Researcher: What stands out on this target is a tryptophan on a helix, with an arginine in the helix that follows. The target is the RNA helicase HrpA C-terminal domain-containing protein from Gammaproteobacteria, possibly one domain of it. The binder is a 68-residue minibinder with three helices. Here are the two chains.

Target: MVDIAKQVEQILTAVFNINKRLKGRVDMTMALGLSDIKAQMGGLVYRGFVTGNGFKRLGDTLRYLQAIEKRLEKLAVDPHRDRAQMLKVENVQQAWQQWINKLPPARREDEDVKEVRWMIEELRVSYFAQQLGTPYPISSVNRQFFQSFFNVRKP

Starting binder: SELRDLIKFLIKLMGHFLNAGNFPKAKRLFKIIKKLKRANGGEDFDDELEEFDDMEDPLEEFFDEFDD

Backbone model:
């Protein structure tokens, strides 16, 4: 049985820790990444987020906040890389918003449509917080081929 | 048109997961994209969809390599 009060406590603790780091502004090279994190947090934790995100998403919400904590550590080390990753996510998010805008308003509430919002959060975890280098046997030719196909359009 | 645009978005998203090294998520999207392309029928005169068709067998082979 999942303890909702415990999950909410952990979420709010993570938010407090993140906000503390956000007030410790370092320089202009970090500013865009910090602004992006602030915007992301507003979509994860807001008045009514427990029911708004849904009880089943509380564990994910905590995990995305923990990914933000990890991102903040990496942002301090390499702001240029963070900005490059941020722009890739922004491109995906803009493409998704354009598609959503074409839907009748009633369809925007379909569970399958709403699921994509959370897939974009999973993409952020993959770019900012997840270890690359899962040991899969990939030839360098196949890797170069896929990267060329999917990474040709850079921001 | 809406279905075609959705397929193109999902291909973009799958590419991002591949680039990020999240192969389980990329594989799931690959399966969804194949299913939606089949439902889209004969609307395959989009350059991005044709490029996906060219990549379908290499992607299938790639995903099979990590499913041991």
């Amino acid at each position: 049985m999942v303890d909702i009060a415990k999950q909410v406590e952990q979420i709010l603790t993570a938010v407090f820790n993140i906000n503390k780091r956000l007030k410790g502004r370092v320089d202009m090279t970090m500013a865009l990444g910090l602004s992006d994190i602030k915007a992301q947090m507003g979509g994860l934790v807001y008045r009514g987020f427990v029911t708004g995100n849904g009880f089943k998403r509380l564990g994910d919400t905590l995990r995305y906040l923990q990914a933000i904590e990890k991102r903040l550590e990496k942002l301090a080390v390499d702001p240029h890389r963070d900005r490059a990753q941020m722009l890739k996510v922004e491109n995906v998010q803009q493409a998704w918003q354009q598609w959503i805008n074409k839907l009748p308003p009633a369809r925007r509430e379909d569970e399958d449509v709403k699921e994509v919002r959370w897939m974009i959060e999973e993409l952020r975890v993959s770019y900012f917080a997840q270890q690359l280098g899962t040991p899969y046997p990939i030839s360098s030719v196949n890797r170069q081929f896929f990267q060329s196909f999917f990474n040709v359009r850079k921001p | 048109s809406e279905l075609r645009d959705l397929i193109k978005f999902l291909i973009k998203l799958m590419g991002h997961f591949l680039n990020a090294g999240n192969f389980p998520k990329a594989k799931r999207l690959f399966k969804i994209i194949k299913k939606l392309k089949r439902a889209n029928g004969g609307e395959d005169f989009d350059d991005e969809l044709e490029e996906f068709d060219d990549m379908e067998d290499p992607l299938e082979e790639f995903f099979d390599e990590f499913d041991d």

How does the starting binder meet that tryptophan?

Modeller: It is the target's Trp99, and the binder's first helix covers it with Leu6 and Phe9, while binder Glu2 pairs with target Arg107. Further along that helix, binder His16 and Phe17 reach target Leu123, and Met14 and Leu18 meet target Phe150. Helix 3 adds Met55 and Phe62 against the target's other phenylalanines. The structures and binding effects we discuss are all computed, not measured, so whether any of these designs really binds is unknown.

Researcher: Start near the end of helix 1, where the binder's Asn19 barely reaches target Lys88 and Tyr127. Is binding predicted to be impaired by Asn19Asp?

Modeller: Not at all; it's predicted to be enhanced, and this mutant becomes the template. Asp19 forms a salt bridge with target Lys88, and it hydrogen-bonds to and packs against Tyr127. The likely reason is charge: an acid suits a lysine better than a neutral amide does.

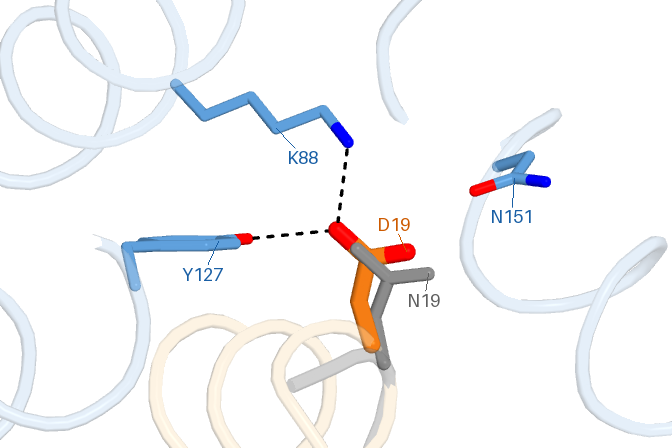
Asn19Asp in close-up, with the old side chain gray, the new one orange, and target residues Lys88, Tyr127 and Asn151 blue. Dashes in these pictures mark polar contacts in a single prediction; the description keeps to bonds found in a majority of the models.

Researcher: Next is Gly21, in the loop after helix 1, which has no steady target contact. How does the Gly21Tyr mutant stack up against the template on predicted binding?

Modeller: Behind it, so the template stays. Tyr21 only grazes target Tyr136, and the binder's Phe17 loses its packing on target Ser126. A bulky ring seems to bring little here that would repay its size.

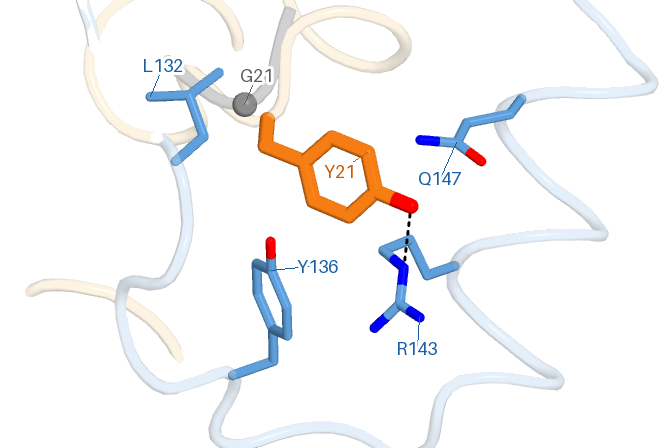
Gly21Tyr in close-up, with target residues Leu132, Tyr136, Arg143 and Gln147.

Researcher: Phe9 sits mid-helix 1, packed on target Val92, Ala95, Trp96 and Val116. Relative to the template, would Phe9Arg be expected to raise or lower binding?

Modeller: Lower it, and by a lot; the template is unchanged. The model finds no placement for Arg9 that it trusts, so new contacts can't be read. Still, all four of those target residues are nonpolar or largely so, and a charged side chain is probably a poor replacement for an aromatic one.

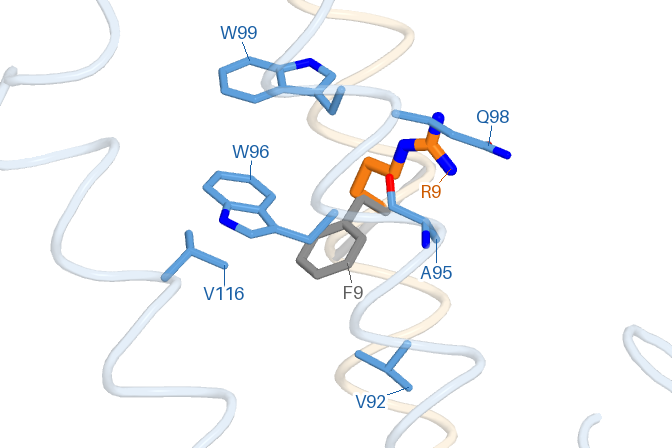
Phe9Arg laid onto the earlier design's pose, with target residues Val92, Ala95, Trp96, Gln98, Trp99 and Val116.

Researcher: One helix turn or so before Asp19 is His16, which packs on target Lys88, Val92 and Leu123 and hydrogen-bonds to Tyr127. What happens to predicted affinity when His16Phe is introduced?

Modeller: Affinity is predicted to rise, and the mutant becomes the template. Phe16 keeps the old packing and adds target Asn91, Tyr127 and Val152. The hydrogen bond to Tyr127 now comes from the binder's backbone. A larger, fully nonpolar ring probably suits this mostly greasy pocket better than histidine.

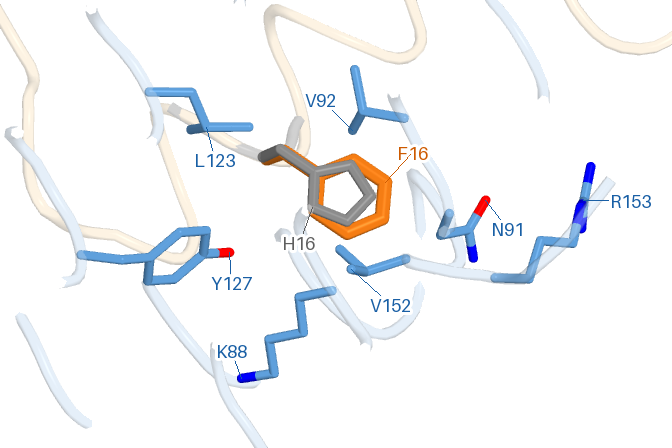
His16Phe in close-up, with target residues Lys88, Asn91, Val92, Leu123, Tyr127, Val152 and Arg153.

Researcher: Over on helix 3, Phe62 packs on target Phe146. Is binding predicted to be impaired by Phe62Tyr?

Modeller: No, it's roughly preserved, so the template stays. Tyr62 gives up Phe146 and just brushes target Ser139 and Asn142. Some neighbouring contacts go too, including those of the binder's Met14 and Leu59 with Phe150. The contacts alone would suggest a loss, and they don't explain why none is predicted.

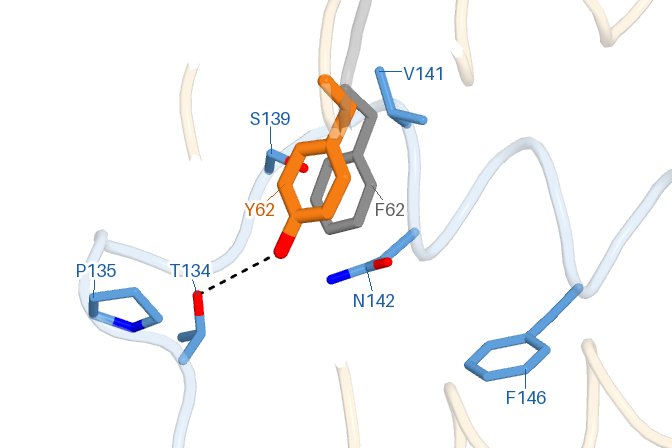
Phe62Tyr in close-up, with target residues Thr134, Pro135, Ser139, Val141, Asn142 and Phe146.

Researcher: Back to position 16, now phenylalanine in the template. How does the Phe16Leu mutant compare with the template on predicted binding?

Modeller: Far behind it; the template holds. Leu16 still packs on target Lys88, Val92 and Leu123 and picks up Phe150, but it loses Asn91, Tyr127, Val152 and the backbone hydrogen bond. The whole pose shifts, and binder Lys12 loses its packing on Asn91 and Ala95. Leucine is nonpolar too, so what is missing is probably the size and flat shape of the ring.

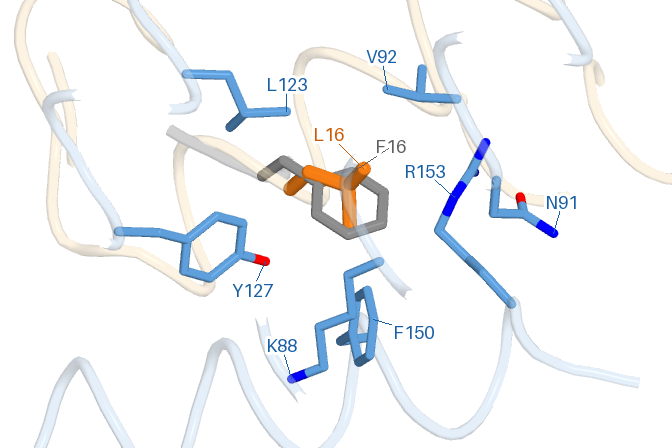
Phe16Leu in close-up, with target residues Lys88, Asn91, Val92, Leu123, Tyr127, Phe150 and Arg153.

Researcher: Now four substitutions together: Leu6Glu + Leu18Val on helix 1 and Met55Gln + Glu56Ile on helix 3. Would they be expected to raise or lower binding relative to the template?

Modeller: Raise it, most likely, and the combined mutant becomes the template. Glu6 still packs on target Trp99 and gains a salt bridge with Arg107, though it also sits near the like-charged Asp112. Binder Glu2 gives up its own bridge to Arg107 and packs on Pro104 instead. Val18 moves from Phe150 to Phe146, Gln55 keeps Phe145 and Phe149 but drops Phe146, and residue 56 has no steady target contact before or after. The new charge pairing may help, but nothing here separates the four.

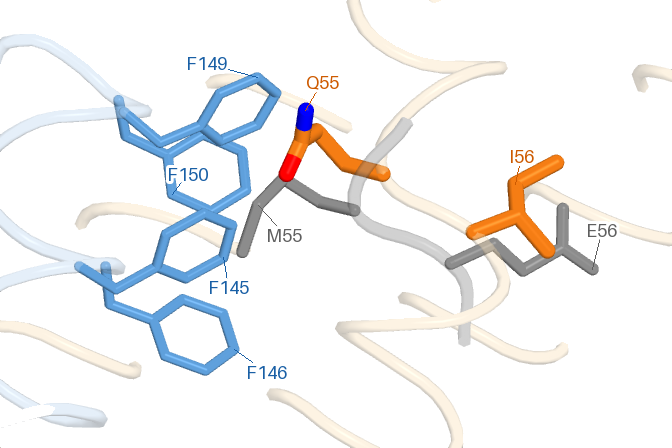
Met55Gln and Glu56Ile in close-up, with target residues Phe145, Phe146, Phe149 and Phe150.

Researcher: Phe23 opens helix 2 and packs on target Ile138. What happens to predicted affinity with Phe23Tyr?

Modeller: Affinity holds about steady, and the template stays. Tyr23 loses the Ile138 contact and finds no steady replacement. That contact probably contributes little.

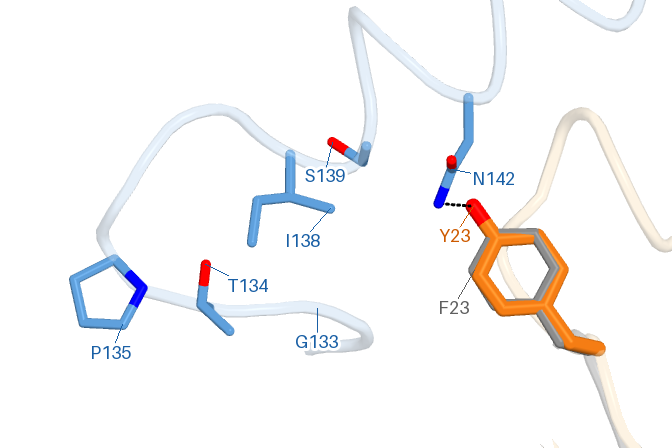
Phe23Tyr in close-up, with target residues Gly133, Thr134, Pro135, Ile138, Ser139 and Asn142.

Researcher: Further along helix 2, Ile32 has no steady contact, but acidic target residues lie nearby. Is binding predicted to be impaired by Ile32Arg?

Modeller: No, and it isn't improved either; it comes out about level, so the template stays. Arg32 forms salt bridges with target Asp112 and Glu115, and a hydrogen bond to the backbone of Asp112. The contacts look favourable and don't explain the lack of a gain. One possibility is that pulling charges out of water costs about what the pairing returns.

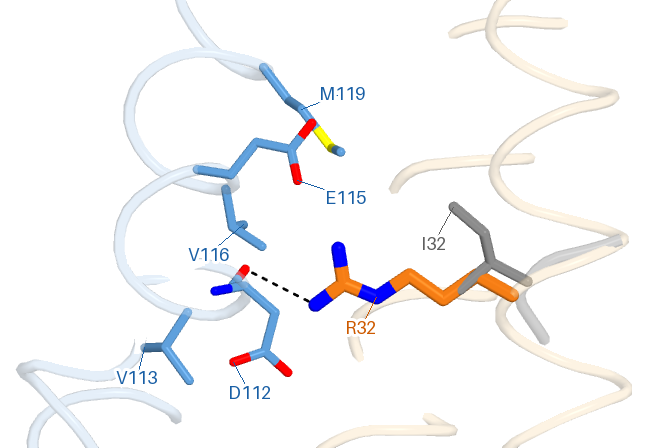
Ile32Arg in close-up, with target residues Asp112, Val113, Glu115, Val116 and Met119.

Researcher: Gly15 lies in the middle of helix 1, just touching target Phe150 and Val152. How does Gly15Ala stack up against the template in the predictions?

Modeller: Far behind it; the template stays. Ala15 does pack on Phe150, yet the pose shifts. Binder Lys12 loses its packing on Asn91, and Gln55 loses Phe145. Even one added methyl group may be too much where the helix runs this close to the target.

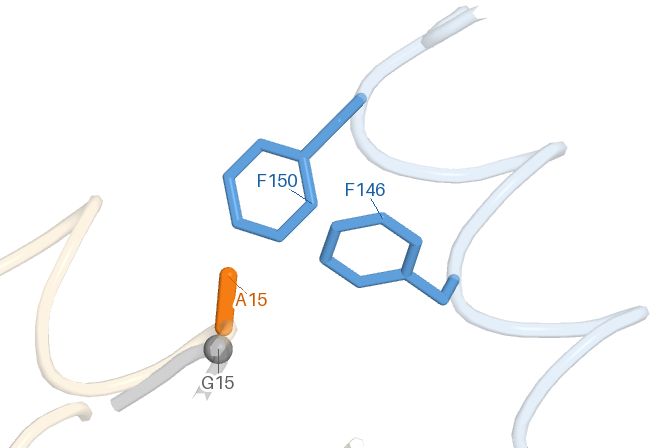
Gly15Ala in close-up, with target residues Phe146 and Phe150.

Researcher: Ile11, also on helix 1, packs on target Phe150. Would Ile11Leu be expected to raise or lower binding?

Modeller: Lower it, by a large margin, so the template is kept. Leu11 packs on both Phe149 and Phe150, while binder Glu2 loses Pro104 and Gln55 loses Phe149. Those changes don't explain so big a drop. The two side chains are equally greasy and differ only in branching, so shape may matter here.

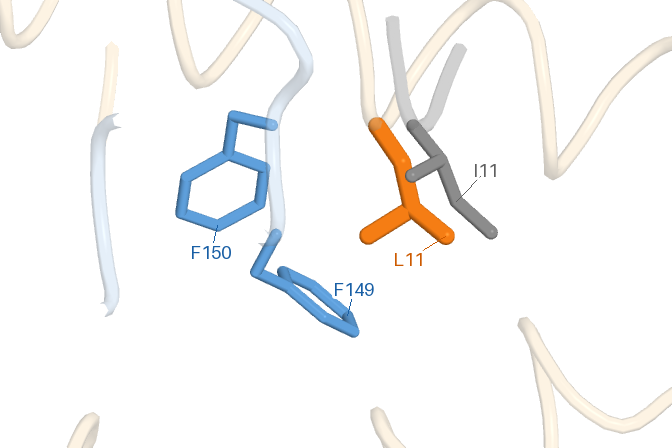
Ile11Leu in close-up, with target residues Phe149 and Phe150.

Researcher: Met14 packs on the same Phe150. What happens to predicted affinity with Met14Ala?

Modeller: Affinity is predicted to fall, and the template stays. Ala14 has no steady target contact. Binder Val18 picks up Phe150 and Phe23 picks up Thr134, but that doesn't seem to compensate. Alanine is probably just too short to cover the phenylalanine.

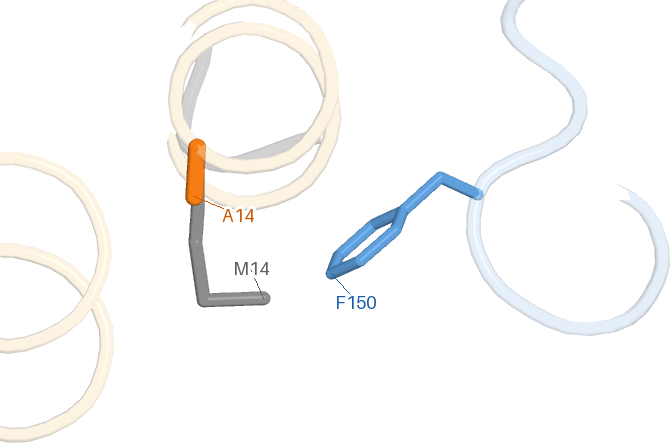
Met14Ala in close-up, with target residue Phe150.

Researcher: On helix 2, Lys25 packs on target Glu122. Is binding predicted to be impaired by Lys25Leu?

Modeller: No, it's about the same, and the template stays. Leu25 still packs on Glu122, although binder Met14 loses Phe150. The lysine's charge apparently adds little, which fits its contact being packing and not a salt bridge.

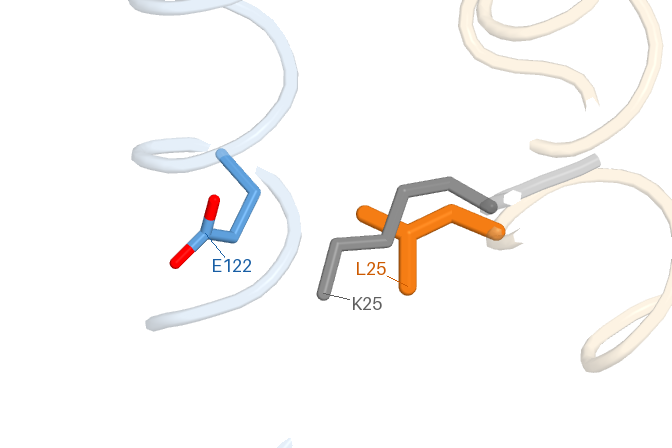
Lys25Leu in close-up, with target residue Glu122.

Researcher: Ala20, near the end of helix 1, packs on target Ser126 and Tyr127. How does Ala20Met compare with the template on predicted binding?

Modeller: Far behind it, so the template stays. No trustworthy placement of Met20 emerges. The likely problem is size, with a long side chain put where a small one already fits against the target.

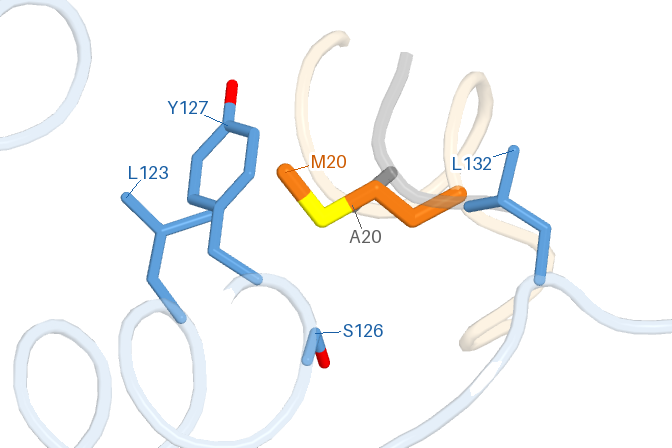
Ala20Met in close-up, with target residues Leu123, Ser126, Tyr127 and Leu132.

Researcher: Phe17, on helix 1, packs on target Glu122 and Leu123. Relative to the template, would Phe17Trp be expected to raise or lower binding?

Modeller: Lower it, and heavily; the template stays. Trp17 has no reliable modelled position. It is aromatic like phenylalanine but larger, so the space here is probably limited.

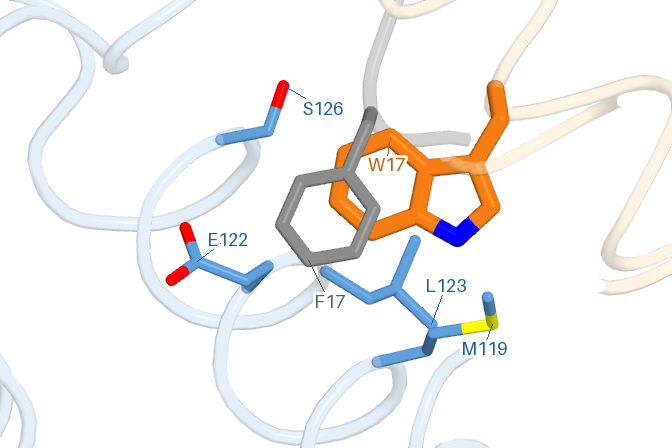
Phe17Trp in close-up, with target residues Met119, Glu122, Leu123 and Ser126.

Researcher: Glu51 on helix 3 packs on target Phe149. What happens to predicted affinity with Glu51Val?

Modeller: Affinity holds about steady, and the template stays. Val51 packs on Phe149 just as the glutamate does, so charge seems to matter little here.

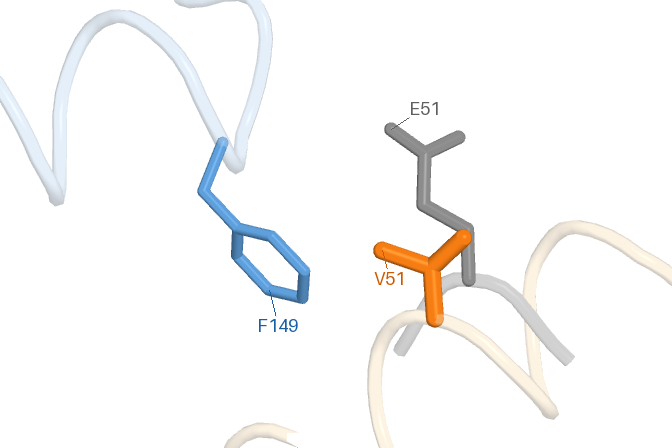
Glu51Val in close-up, with target residue Phe149.

Researcher: Near the start of helix 1, Asp5 lightly touches target Trp99 and Lys102. Is binding predicted to be impaired by Asp5Gln?

Modeller: No, it's about preserved, and the template stays. Gln5 keeps the light touch on Trp99 and loses the one on Lys102. In the starting design Asp5 forms a salt bridge with that lysine, but in the template the contact is already faint, so little is probably given up.

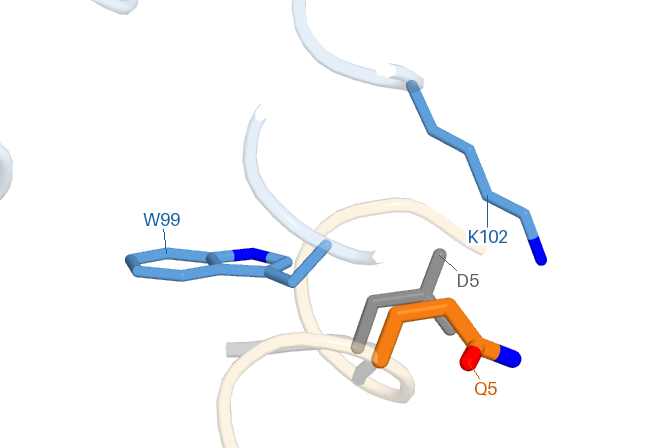
Asp5Gln in close-up, with target residues Trp99 and Lys102.

Researcher: Another set of four: Leu10Ile + Phe16Pro + Phe17Tyr on helix 1 and Glu65Arg on helix 3. How does this mutant stack up against the template in the predictions?

Modeller: Far behind it; the template stays. None of the four new side chains has a dependable placement. Proline tends to break helices, and Phe16 is a major contact, so Phe16Pro is a plausible culprit, but the set can't be split to show it.

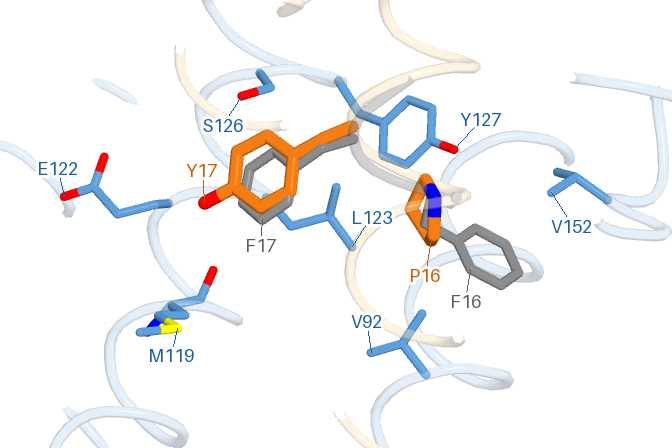
Phe16Pro and Phe17Tyr laid onto the earlier design's pose, with target residues Val92, Met119, Glu122, Leu123, Ser126, Tyr127 and Val152.

Researcher: In the loop after helix 1, Asn22 hydrogen-bonds to target Ser126 and packs on Leu132. Would Asn22Lys be expected to raise or lower binding?

Modeller: Lower it, by a lot, and the template stays. Lys22 can't be placed with confidence. A longer, charged side chain probably doesn't fit where a short polar one does.

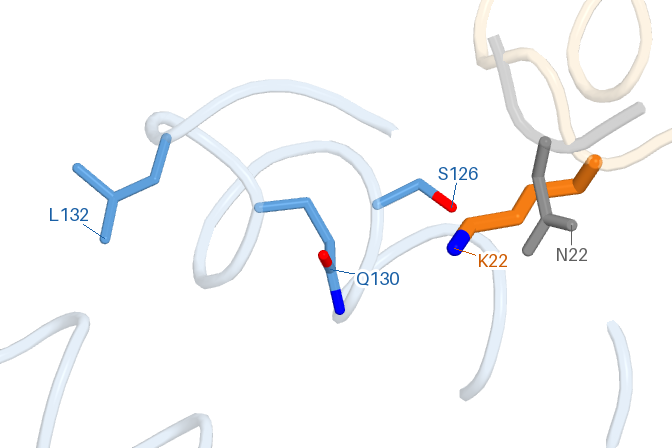
Asn22Lys in close-up, with target residues Ser126, Gln130 and Leu132.

Researcher: Which design ends up best?

Modeller: The one carrying Asn19Asp, His16Phe and the set Leu6Glu + Leu18Val + Met55Gln + Glu56Ile. It is predicted to bind far better than the starting design, with a confident modelled interface.

Final binder: SELRDEIKFLIKLMGFFVDAGNFPKAKRLFKIIKKLKRANGGEDFDDELEEFDDQIDPLEEFFDEFDD

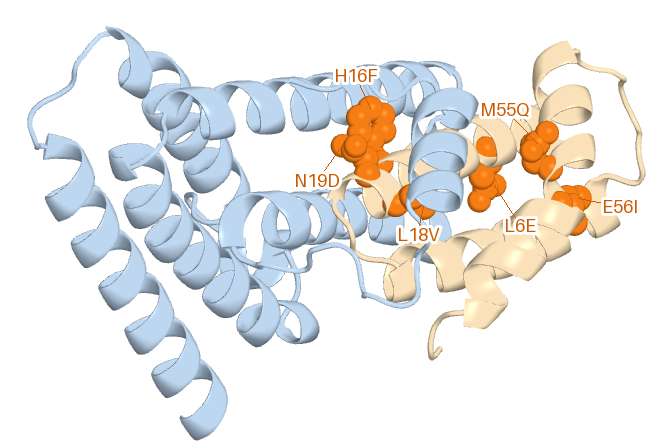
The whole final complex, target pale blue and binder pale orange, with the side chains that differ from the start (positions 6, 16, 18, 19, 55 and 56) as orange spheres.

Researcher: So what does this target want from a binder?

Modeller: Mostly a snug, greasy first helix with charge at its edges. The predictions favor phenylalanine at binder position 9, against target Trp96 and its neighbours, and at 16, against Val92 and Leu123, where both histidine and leucine do worse. They also favor phenylalanine over tryptophan at 17; tyrosine there is tested only within a set. Isoleucine at 11 and methionine at 14 suit target Phe150.

Small residues are favored where the helix runs close: glycine at 15 and alanine at 20. In the loop, glycine at 21 and asparagine at 22 come out ahead of the bulkier residues tried.

For charge, an acid at 19 suits target Lys88. One at 6 can pair with Arg107, though its benefit is unproven because it arrives with three other substitutions. A new salt bridge is no guarantee, as Ile32Arg shows.

Positions 5, 23, 25, 32, 51 and 62 tolerate the single substitutions tried, so they look like places to adjust other properties. What the predictions advise against is a charge at position 9 or extra bulk at 15, 17 or 20.